The target is bacterial D-aminoacyl-tRNA deacylase.

Target sequence: MRLLIQRVTNATVTVDSERLGEISTGILALVGFGLEDTRDLPSSPVWKKMLDKVFHLRIFPDDEGRMNKSLVDITGDLMIISQFTLYADCKKGRRPSFTNACPPDVASFLFDTLLEDAHCQAPGHVATGRFGAMMELDFTNWGPVTIMLDSTTI

Starting nanobody (VHH), numbered sequentially along the chain: QVQLQESGGGLVQAGGSLRLTCALSERTDSFKSLGWFRQPPGKEREFVASLFVRTGRPHYTDSVKGRFTISRDNAENTLYLQMNSLKTEDTAVYYCAADLQYGYKRAEDYRYWGQGTQVTVSS

Predicted structure:
Amino acid sequence: MRLLIQRVTNATVTVDSERLGEISTGILALVGFGLEDTRDLPSSPVWKKMLDKVFHLRIFPDDEGRMNKSLVDITGDLMIISQFTLYADCKKGRRPSFTNACPPDVASFLFDTLLEDAHCQAPGHVATGRFGAMMELDFTNWGPVTIMLDSTTI
Amino acid sequence: QVQLQESGGGLVQAGGSLRLTCALSERTDSFKSLGWFRQPPGKEREFVASLFVRTGRPHYTDSVKGRFTISRDNAENTLYLQMNSLKTEDTAVYYCAADLQYGYKRAEDYRYWGQGTQVTVSS
Repeated sequence: MRLLIQRVTNATVTVDSERLGEISTGILALVGFGLEDTRDLPSSPVWKKMLDKVFHLRIFPDDEGRMNKSLVDITGDLMIISQFTLYADCKKGRRPSFTNACPPDVASFLFDTLLEDAHCQAPGHVATGRFGAMMELDFTNWGPVTIMLDSTTI
Repeated sequence: QVQLQESGGGLVQAGGSLRLTCALSERTDSFKSLGWFRQPPGKEREFVASLFVRTGRPHYTDSVKGRFTISRDNAENTLYLQMNSLKTEDTAVYYCAADLQYGYKRAEDYRYWGQGTQVTVSS
């Protein structure tokens, strides 16, 4: 499981000119699942640990401009977007391979479970796009702040 | 064209029970979230309950927790709200809602709505 999180002032997701979601200040999280990720992953300690990092990492400034606040502390918004290309294999040629990505049926189940868990814990608004769609993301990365979380190394 | 229609509202005495029914034009499996909202007299529409369809995980506002039960029947294209131990404060127009994304506690997160059914709880 991989999460690419970005600190944003705003984010929107659009499919075929239809706006599916919008957030203000918070986190944009791109999520991908790998071949090792089974339907049992949500029952694992690492699942909770990955999601706890999204909510509790101190990446927001306090009143003195120091990074002492979490998403929870600021009552911030969360956008979660399915991104299987986080498992791109670029070792051969100029065309990326996605054979290391989780199968779509398992990935869809894990993504839906992640969204439900995020909704239950989120302090602010939770938005998403459409699993498997061609999506347009428009956002301002604030900082920038970009963090990769990998369940195999966390 | 998604259509939702509530029924089962009415007048009931405090401490009584009522079951609301929401008929959907499609299978409940067509949605990611199903929900119930209510509008008390002179107040804004407020969250009552939601159901995440894939996991069957229910969620309730604190004032109804332990008294109300959200459920569905996919074969009947139907969403339910079982309301037990009713209080006069439960008097409202009740709305069912559905979403193709994960709508939760916010009314603005739900795309499809019923017309509402009146529930009146007398003392």

All structures and binding outcomes here were predicted computationally, and none has been measured.

The first design made F52H/R54Y/R106A/R111N in the starting nanobody. F52 had rested against target E116 and H119, while R54 lay against target F109 and formed a salt bridge with D112. R106 had hydrogen-bonded to target H125, and R111 had paired with target E18. The combination was a large loss for predicted binding. No reliable pose emerged. Removing arginines that faced acidic residues was a plausible cause, though no single substitution could be blamed.

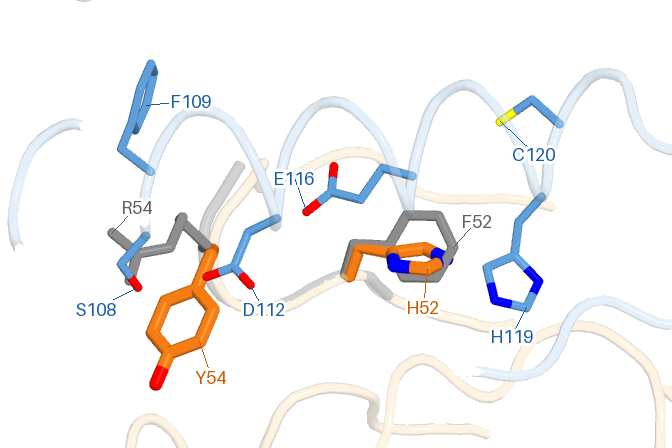
R54Y and F52H, laid onto the earlier pose, with old side chains in gray, new ones in orange and target residues including F109, D112, E116 and H119 in blue. Throughout, dashed lines are the polar contacts of just the one model drawn; some don't hold up in repeat predictions, and the text doesn't count them.

R106H on its own replaced the CDR3 arginine that lay against H125, in a target loop, and hydrogen-bonded to it. For predicted binding, the substitution was harmful. The model could not place the variant with confidence, but histidine, shorter and mostly uncharged, may have lacked the reach of arginine.

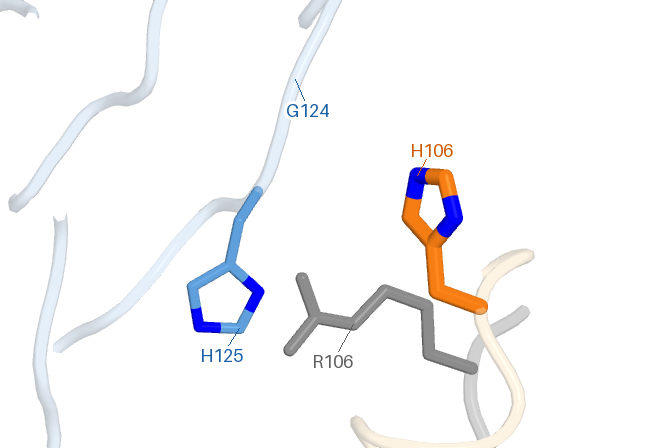
R106H with target G124 and H125.

R57Y/Y104L/R106S was also built on the starting nanobody. R57 had leaned on target E116 and formed a salt bridge with D117, Y104 had touched target H119, and R106 had held target H125. Together the substitutions sharply impaired modelled binding. The pose was uncertain, leaving the loss of charge and reach at binder positions 57 and 106 as only a possible explanation.

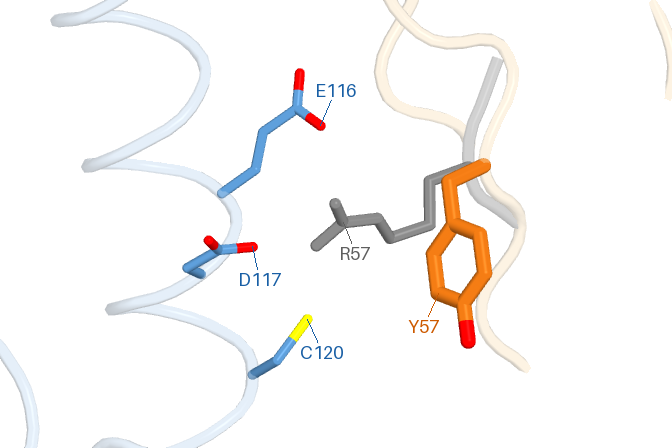
R57Y, laid onto the earlier pose, with target E116, D117 and C120.

L34M/D99I/G103A changed one CDR1 and two CDR3 residues, none of which had been in steady contact with the target. The variant's predicted affinity increased greatly, and it became the best design so far. Of the new residues, only A103 reached the target, grazing H119. Binder R54 traded its salt bridge with target D112 for one with E116, left F109 and hydrogen-bonded to T113. Binder F52 gained contact with target C120, while R106 lost its hydrogen bond to target H125. The substitutions may have acted indirectly by reshaping or steadying the loops, but their separate effects were unknown.

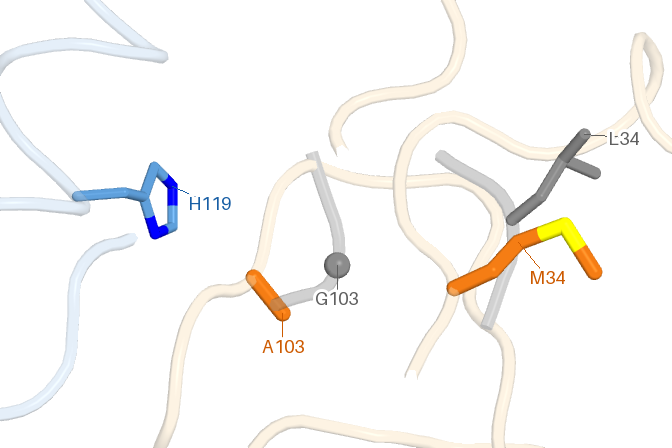
G103A and L34M with target H119.

On this new background came V53A/I99S/A103G/Y104L. V53 and I99 had made no lasting target contact, A103 had brushed target H119, and Y104 had sat against target H119 and C120. The set was predicted to be binding-neutral and was not kept. L104 still touched target C120, and binder Y102 gained a hydrogen bond to target E116 while losing its backbone bond to H119. Evidently I99 and A103 were not indispensable in this combination, although gains and losses could have cancelled.

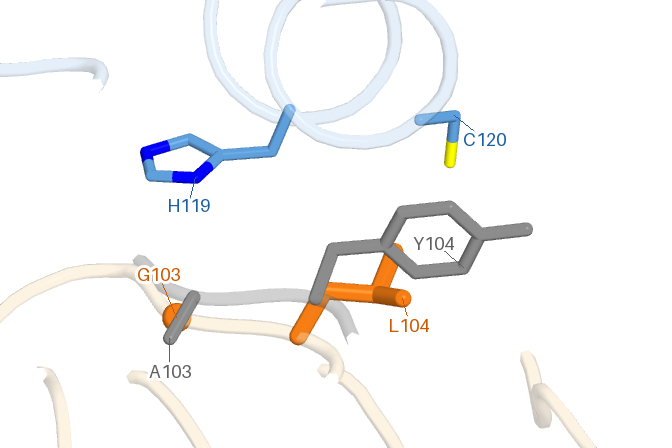
Y104L and A103G with target H119 and C120.

Y104K put a flexible, positively charged side chain in place of the ring lying on target H119 and C120. For computed binding, this was inconsequential, and the best design so far was unchanged. K104 hydrogen-bonded to the backbone of target H119. Binder Q101 and Y102 also gained hydrogen bonds, but F52 and H59 lost touch with target C120. Position 104 apparently did not need an aromatic ring.

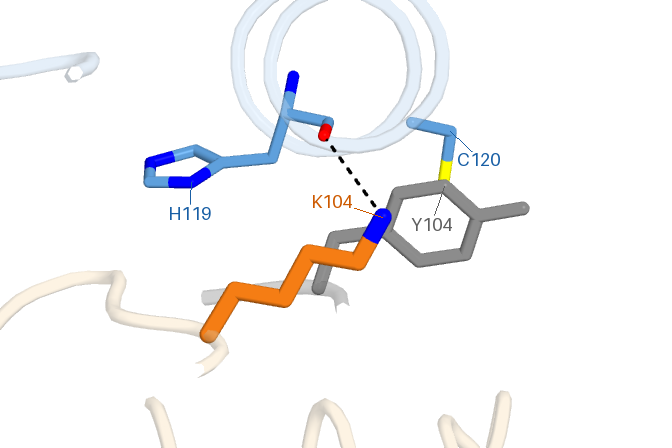
Y104K with target H119 and C120.

F52Y/Y102F/A103V/Y104P altered residues facing the target's helix. F52 had covered target E116, H119 and C120, and Y102 had stretched across target D112, L115, E116 and H119, with a backbone hydrogen bond to H119. A103 and Y104 had also touched that histidine. The combination greatly weakened predicted binding. No trustworthy complex was obtained. Proline and a branched valine could have distorted CDR3, and adding a hydroxyl at 52 or removing one at 102 could also have mattered.

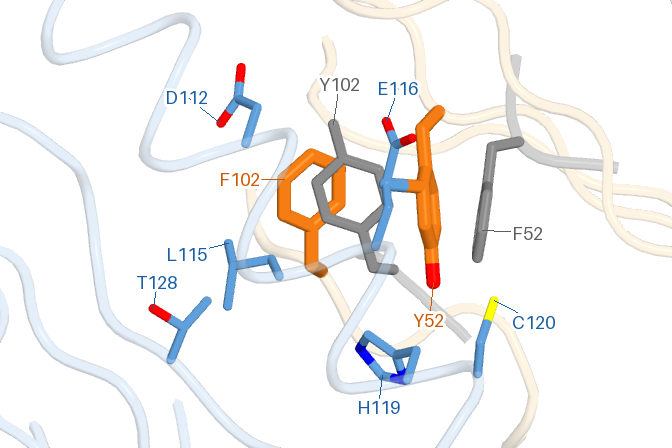
Y102F and F52Y with target D112, L115, E116, H119 and C120.

D109Y replaced a CDR3 aspartate that hydrogen-bonded to target H125 in the best design so far. The variant's predicted affinity decreased steeply. Its pose could not be settled. A small, charged hydrogen-bond acceptor probably suited this spot better than a bulky ring, either by pairing with the histidine or by supporting the binder's own loop.

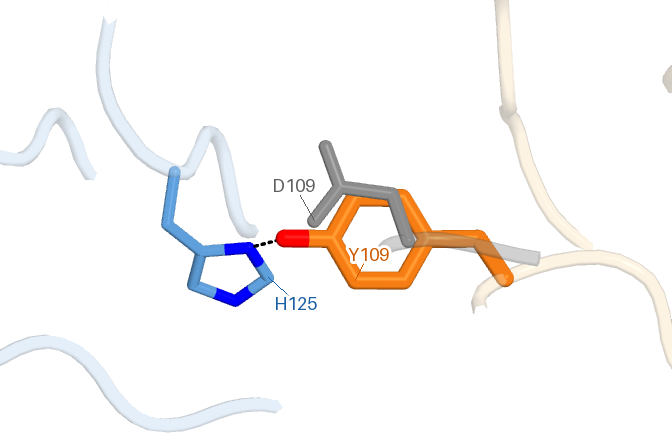
D109Y with target H125.

T55H enlarged a CDR2 residue that had nestled against target E116 and hydrogen-bonded to it. This was a loss for modelled binding. H55 touched target F109, T113 and E116 and hydrogen-bonded to T113, but the bond to E116 was gone. Neighbouring binder R54 switched its salt bridge from target E116 back to D112 and gave up its hydrogen bond to T113. The broader contact apparently did not make up for disturbing the polar network around target E116.

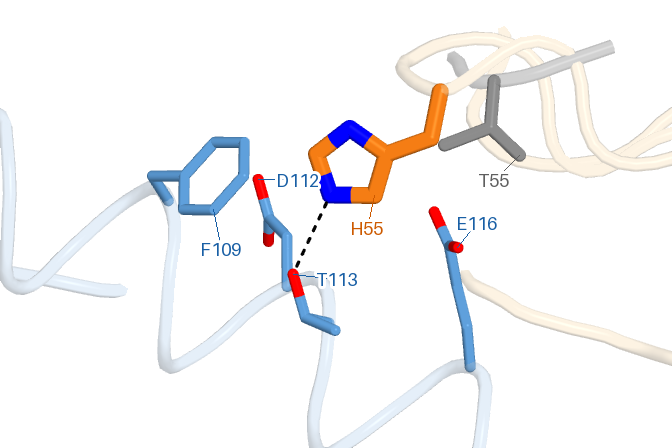
T55H with target F109, D112, T113 and E116.

R57G/Y102I/Y104I/R106S replaced four large side chains. R57 had paired with target D117, Y102 and Y104 had covered the target helix from D112 to C120, and R106 had lain against target G124 and H125, bonding to the G124 backbone. For predicted binding, the set was very harmful. G57 made no steady contact and S106 only grazed target H125. I102 no longer reached target D112, I104 kept only H119, and binder T55 lost its hydrogen bond to target E116. The smaller residues seemed to thin the interface in several places at once.

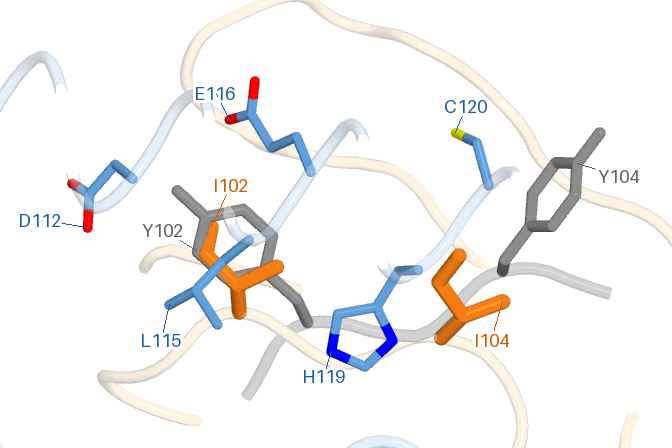
Y102I and Y104I with target D112, L115, E116, H119 and C120.

In R54Y/R57Q/Y102F/R106V, the outgoing R54 had engaged target D112, T113 and E116, and R57 had paired with target D117. Y102 had lain along the target helix and R106 against the G124 and H125 loop. These substitutions severely impaired computed binding. The model found no dependable pose. Stripping positive charge from a surface facing an acidic helix was a likely contributor, and the part played by Y102F could not be separated out.

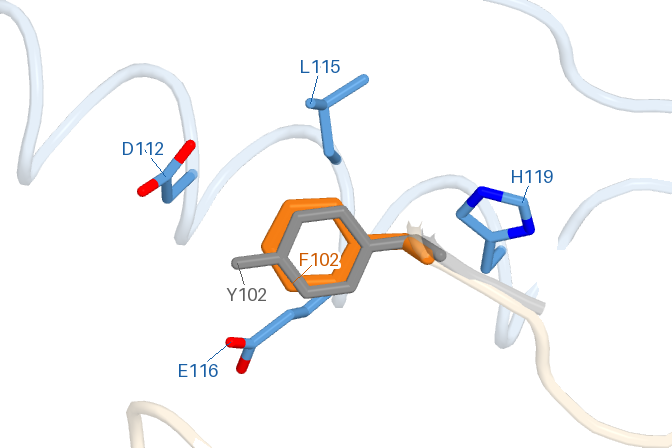
Y102F with target D112, L115, E116 and H119.

K32M/F52K/R54H/D109T was the next design. K32 had lightly touched target D112, F52 had rested on target E116, H119 and C120, R54 had formed a salt bridge with target E116, and D109 had bonded to target H125. The variant's predicted affinity fell a long way. With no reliable placement, the contacts could not explain the drop, though the design had given up both an aromatic surface and several charged groups.

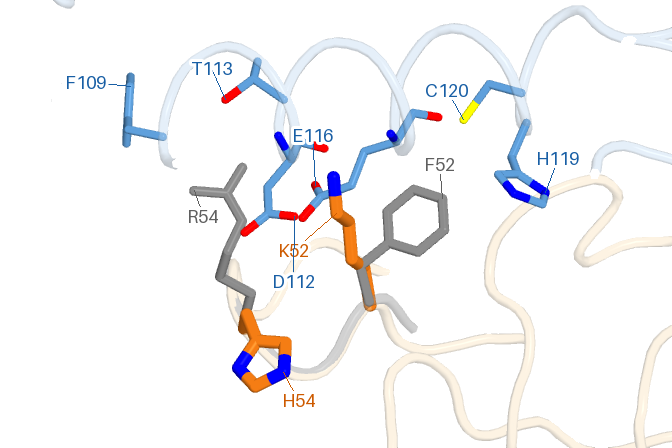
R54H and F52K, laid onto the earlier pose, with target D112, T113, E116 and H119.

Y104L, previously seen only in combinations, was then made alone, replacing the tyrosine against target H119 and C120. It was a gain for predicted binding and was carried forward into the best design so far. L104 touched those two residues only lightly. Binder R106 left target G124 and recovered its hydrogen bond to H125, while binder Y102 lost its backbone bond to target H119. The contacts did not clearly account for the gain, but a compact leucine may have let CDR3 settle more comfortably.

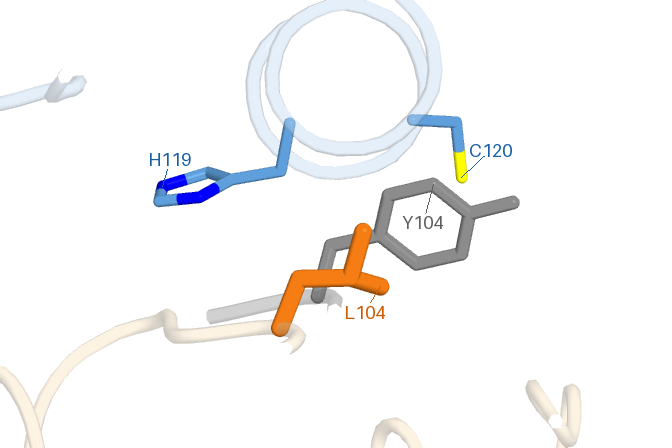
Y104L with target H119 and C120.

T55S removed a methyl group from the threonine that touched and hydrogen-bonded to target E116. For modelled binding, it made little difference, and T55 was retained. S55 lost the packing but kept the hydrogen bond, and binder R57 and Y102 gained polar contacts with the same glutamate. Taken with T55H, this suggested that a small side chain with a hydroxyl was what mattered here.

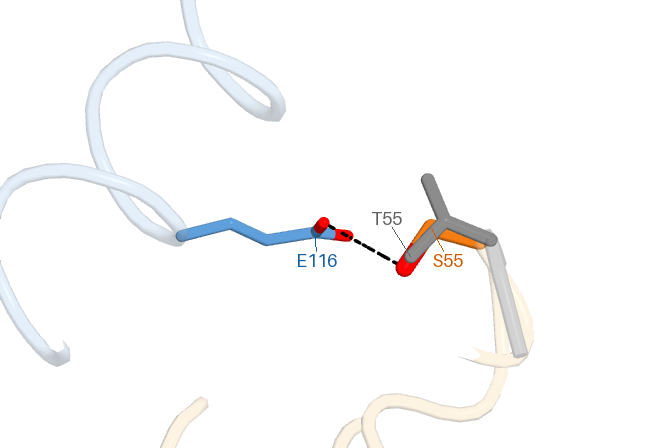
T55S with target E116.

S33T/P58T/L100R/Q101N spanned all three CDRs. Q101 had hydrogen-bonded to the backbone of target L20, while the other three had no steady contact with the target. The set improved predicted binding, giving a new best design so far. N101 just reached target T128 and G129, and T33, T58 and R100 made no stable contacts. Binder Y102 gained a hydrogen bond to target E116, R111 formed a salt bridge with target E18, and R54 settled against target T113, although F52 lost target C120. The benefit may have come from better positioning of existing side chains, and could not be assigned to any one substitution.

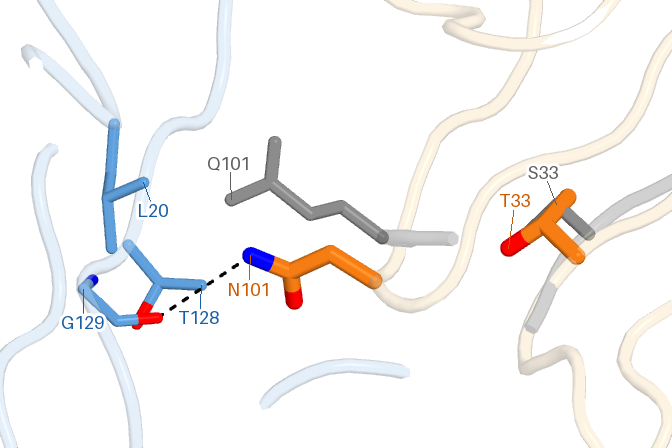
Q101N and S33T with target L20, T128 and G129.

K32E/F52N/Y102H/L104H was made on that background. K32 had formed a salt bridge with target D112, and F52 had rested on target E116. Y102 had covered target D112, L115, E116 and H119 and bonded to E116, while L104 had skimmed target H119. The variant's computed affinity decreased sharply. No convincing pose was found. E32 would be expected to repel target D112, and the other substitutions reduced the nonpolar surface facing the helix, so several causes were possible.

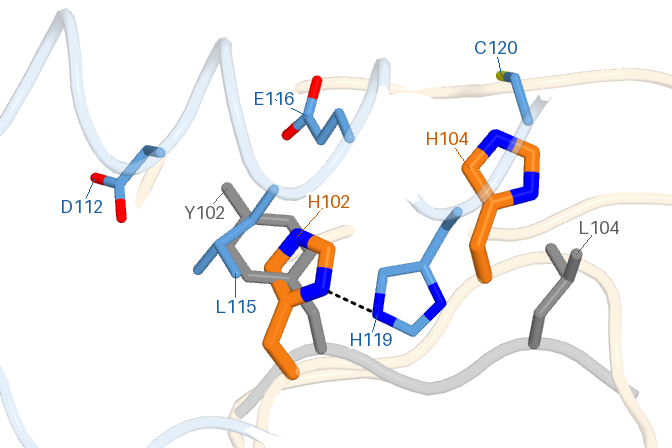
Y102H and L104H with target D112, L115, E116, H119 and C120.

F52N alone exchanged the ring resting on target E116 for a small polar amide. It was a large loss for predicted binding and was not kept. The variant had no well-defined pose. Although its target contact looked modest, the phenylalanine probably supplied close packing, against the helix or within the binder, that asparagine could not.

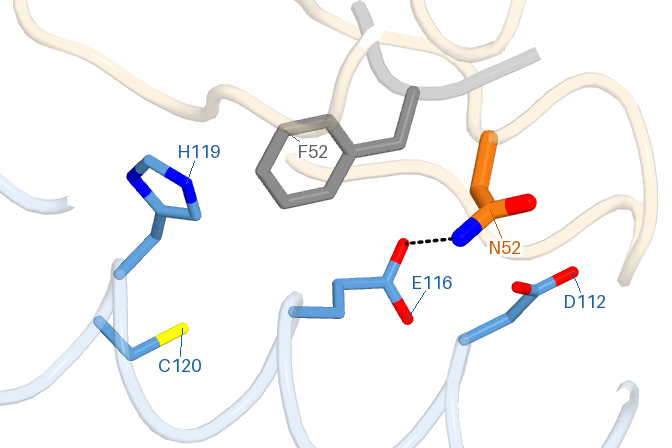
F52N with target D112, E116, H119 and C120.

The best design overall carried S33T/L34M/P58T/D99I/L100R/Q101N/G103A/Y104L. It was predicted to bind far better than the starting nanobody, with a confidently modelled interface.

Final sequence: QVQLQESGGGLVQAGGSLRLTCALSERTDSFKTMGWFRQPPGKEREFVASLFVRTGRTHYTDSVKGRFTISRDNAENTLYLQMNSLKTEDTAVYYCAAIRNYALKRAEDYRYWGQGTQVTVSS

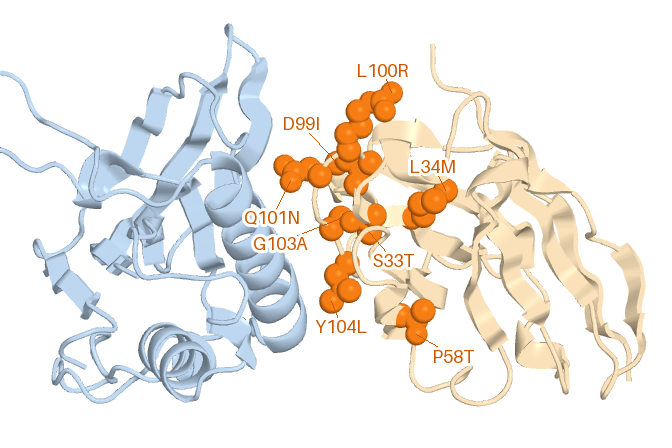
The whole final complex, with the target in pale blue, the binder in pale orange and the side chains that differ from the start as orange spheres.

The predictions favor a binder that meets the target's acidic helix with positive charge and hydroxyl groups. Binder K32 paired with target D112, R54 with E116 and R57 with D117, with R54 also bonding to T113. A small hydroxyl residue at binder position 55, threonine or serine, suited target E116. Binder F52 and Y102 supplied aromatic packing, the first against target E116 and the second along D112, L115, E116 and H119, while binder H59 touched target C120. Beyond the helix, the long arginines at binder positions 106 and 111 reached target H125 and E18. The evidence for most of the charged positions, and for Y102, came from contacts and combined substitutions, so it is less firm than that for positions 52, 55 and 106.

The predictions also favor leaving those contacts in place and varying the loop residues around them. Leucine did better than tyrosine at binder position 104, and the other gains came from sets of residues with little direct target contact. The substitutions to avoid in the binder are asparagine at 52, histidine at 55 or 106, tyrosine at 109, and combinations that remove several of the basic or aromatic residues facing the helix.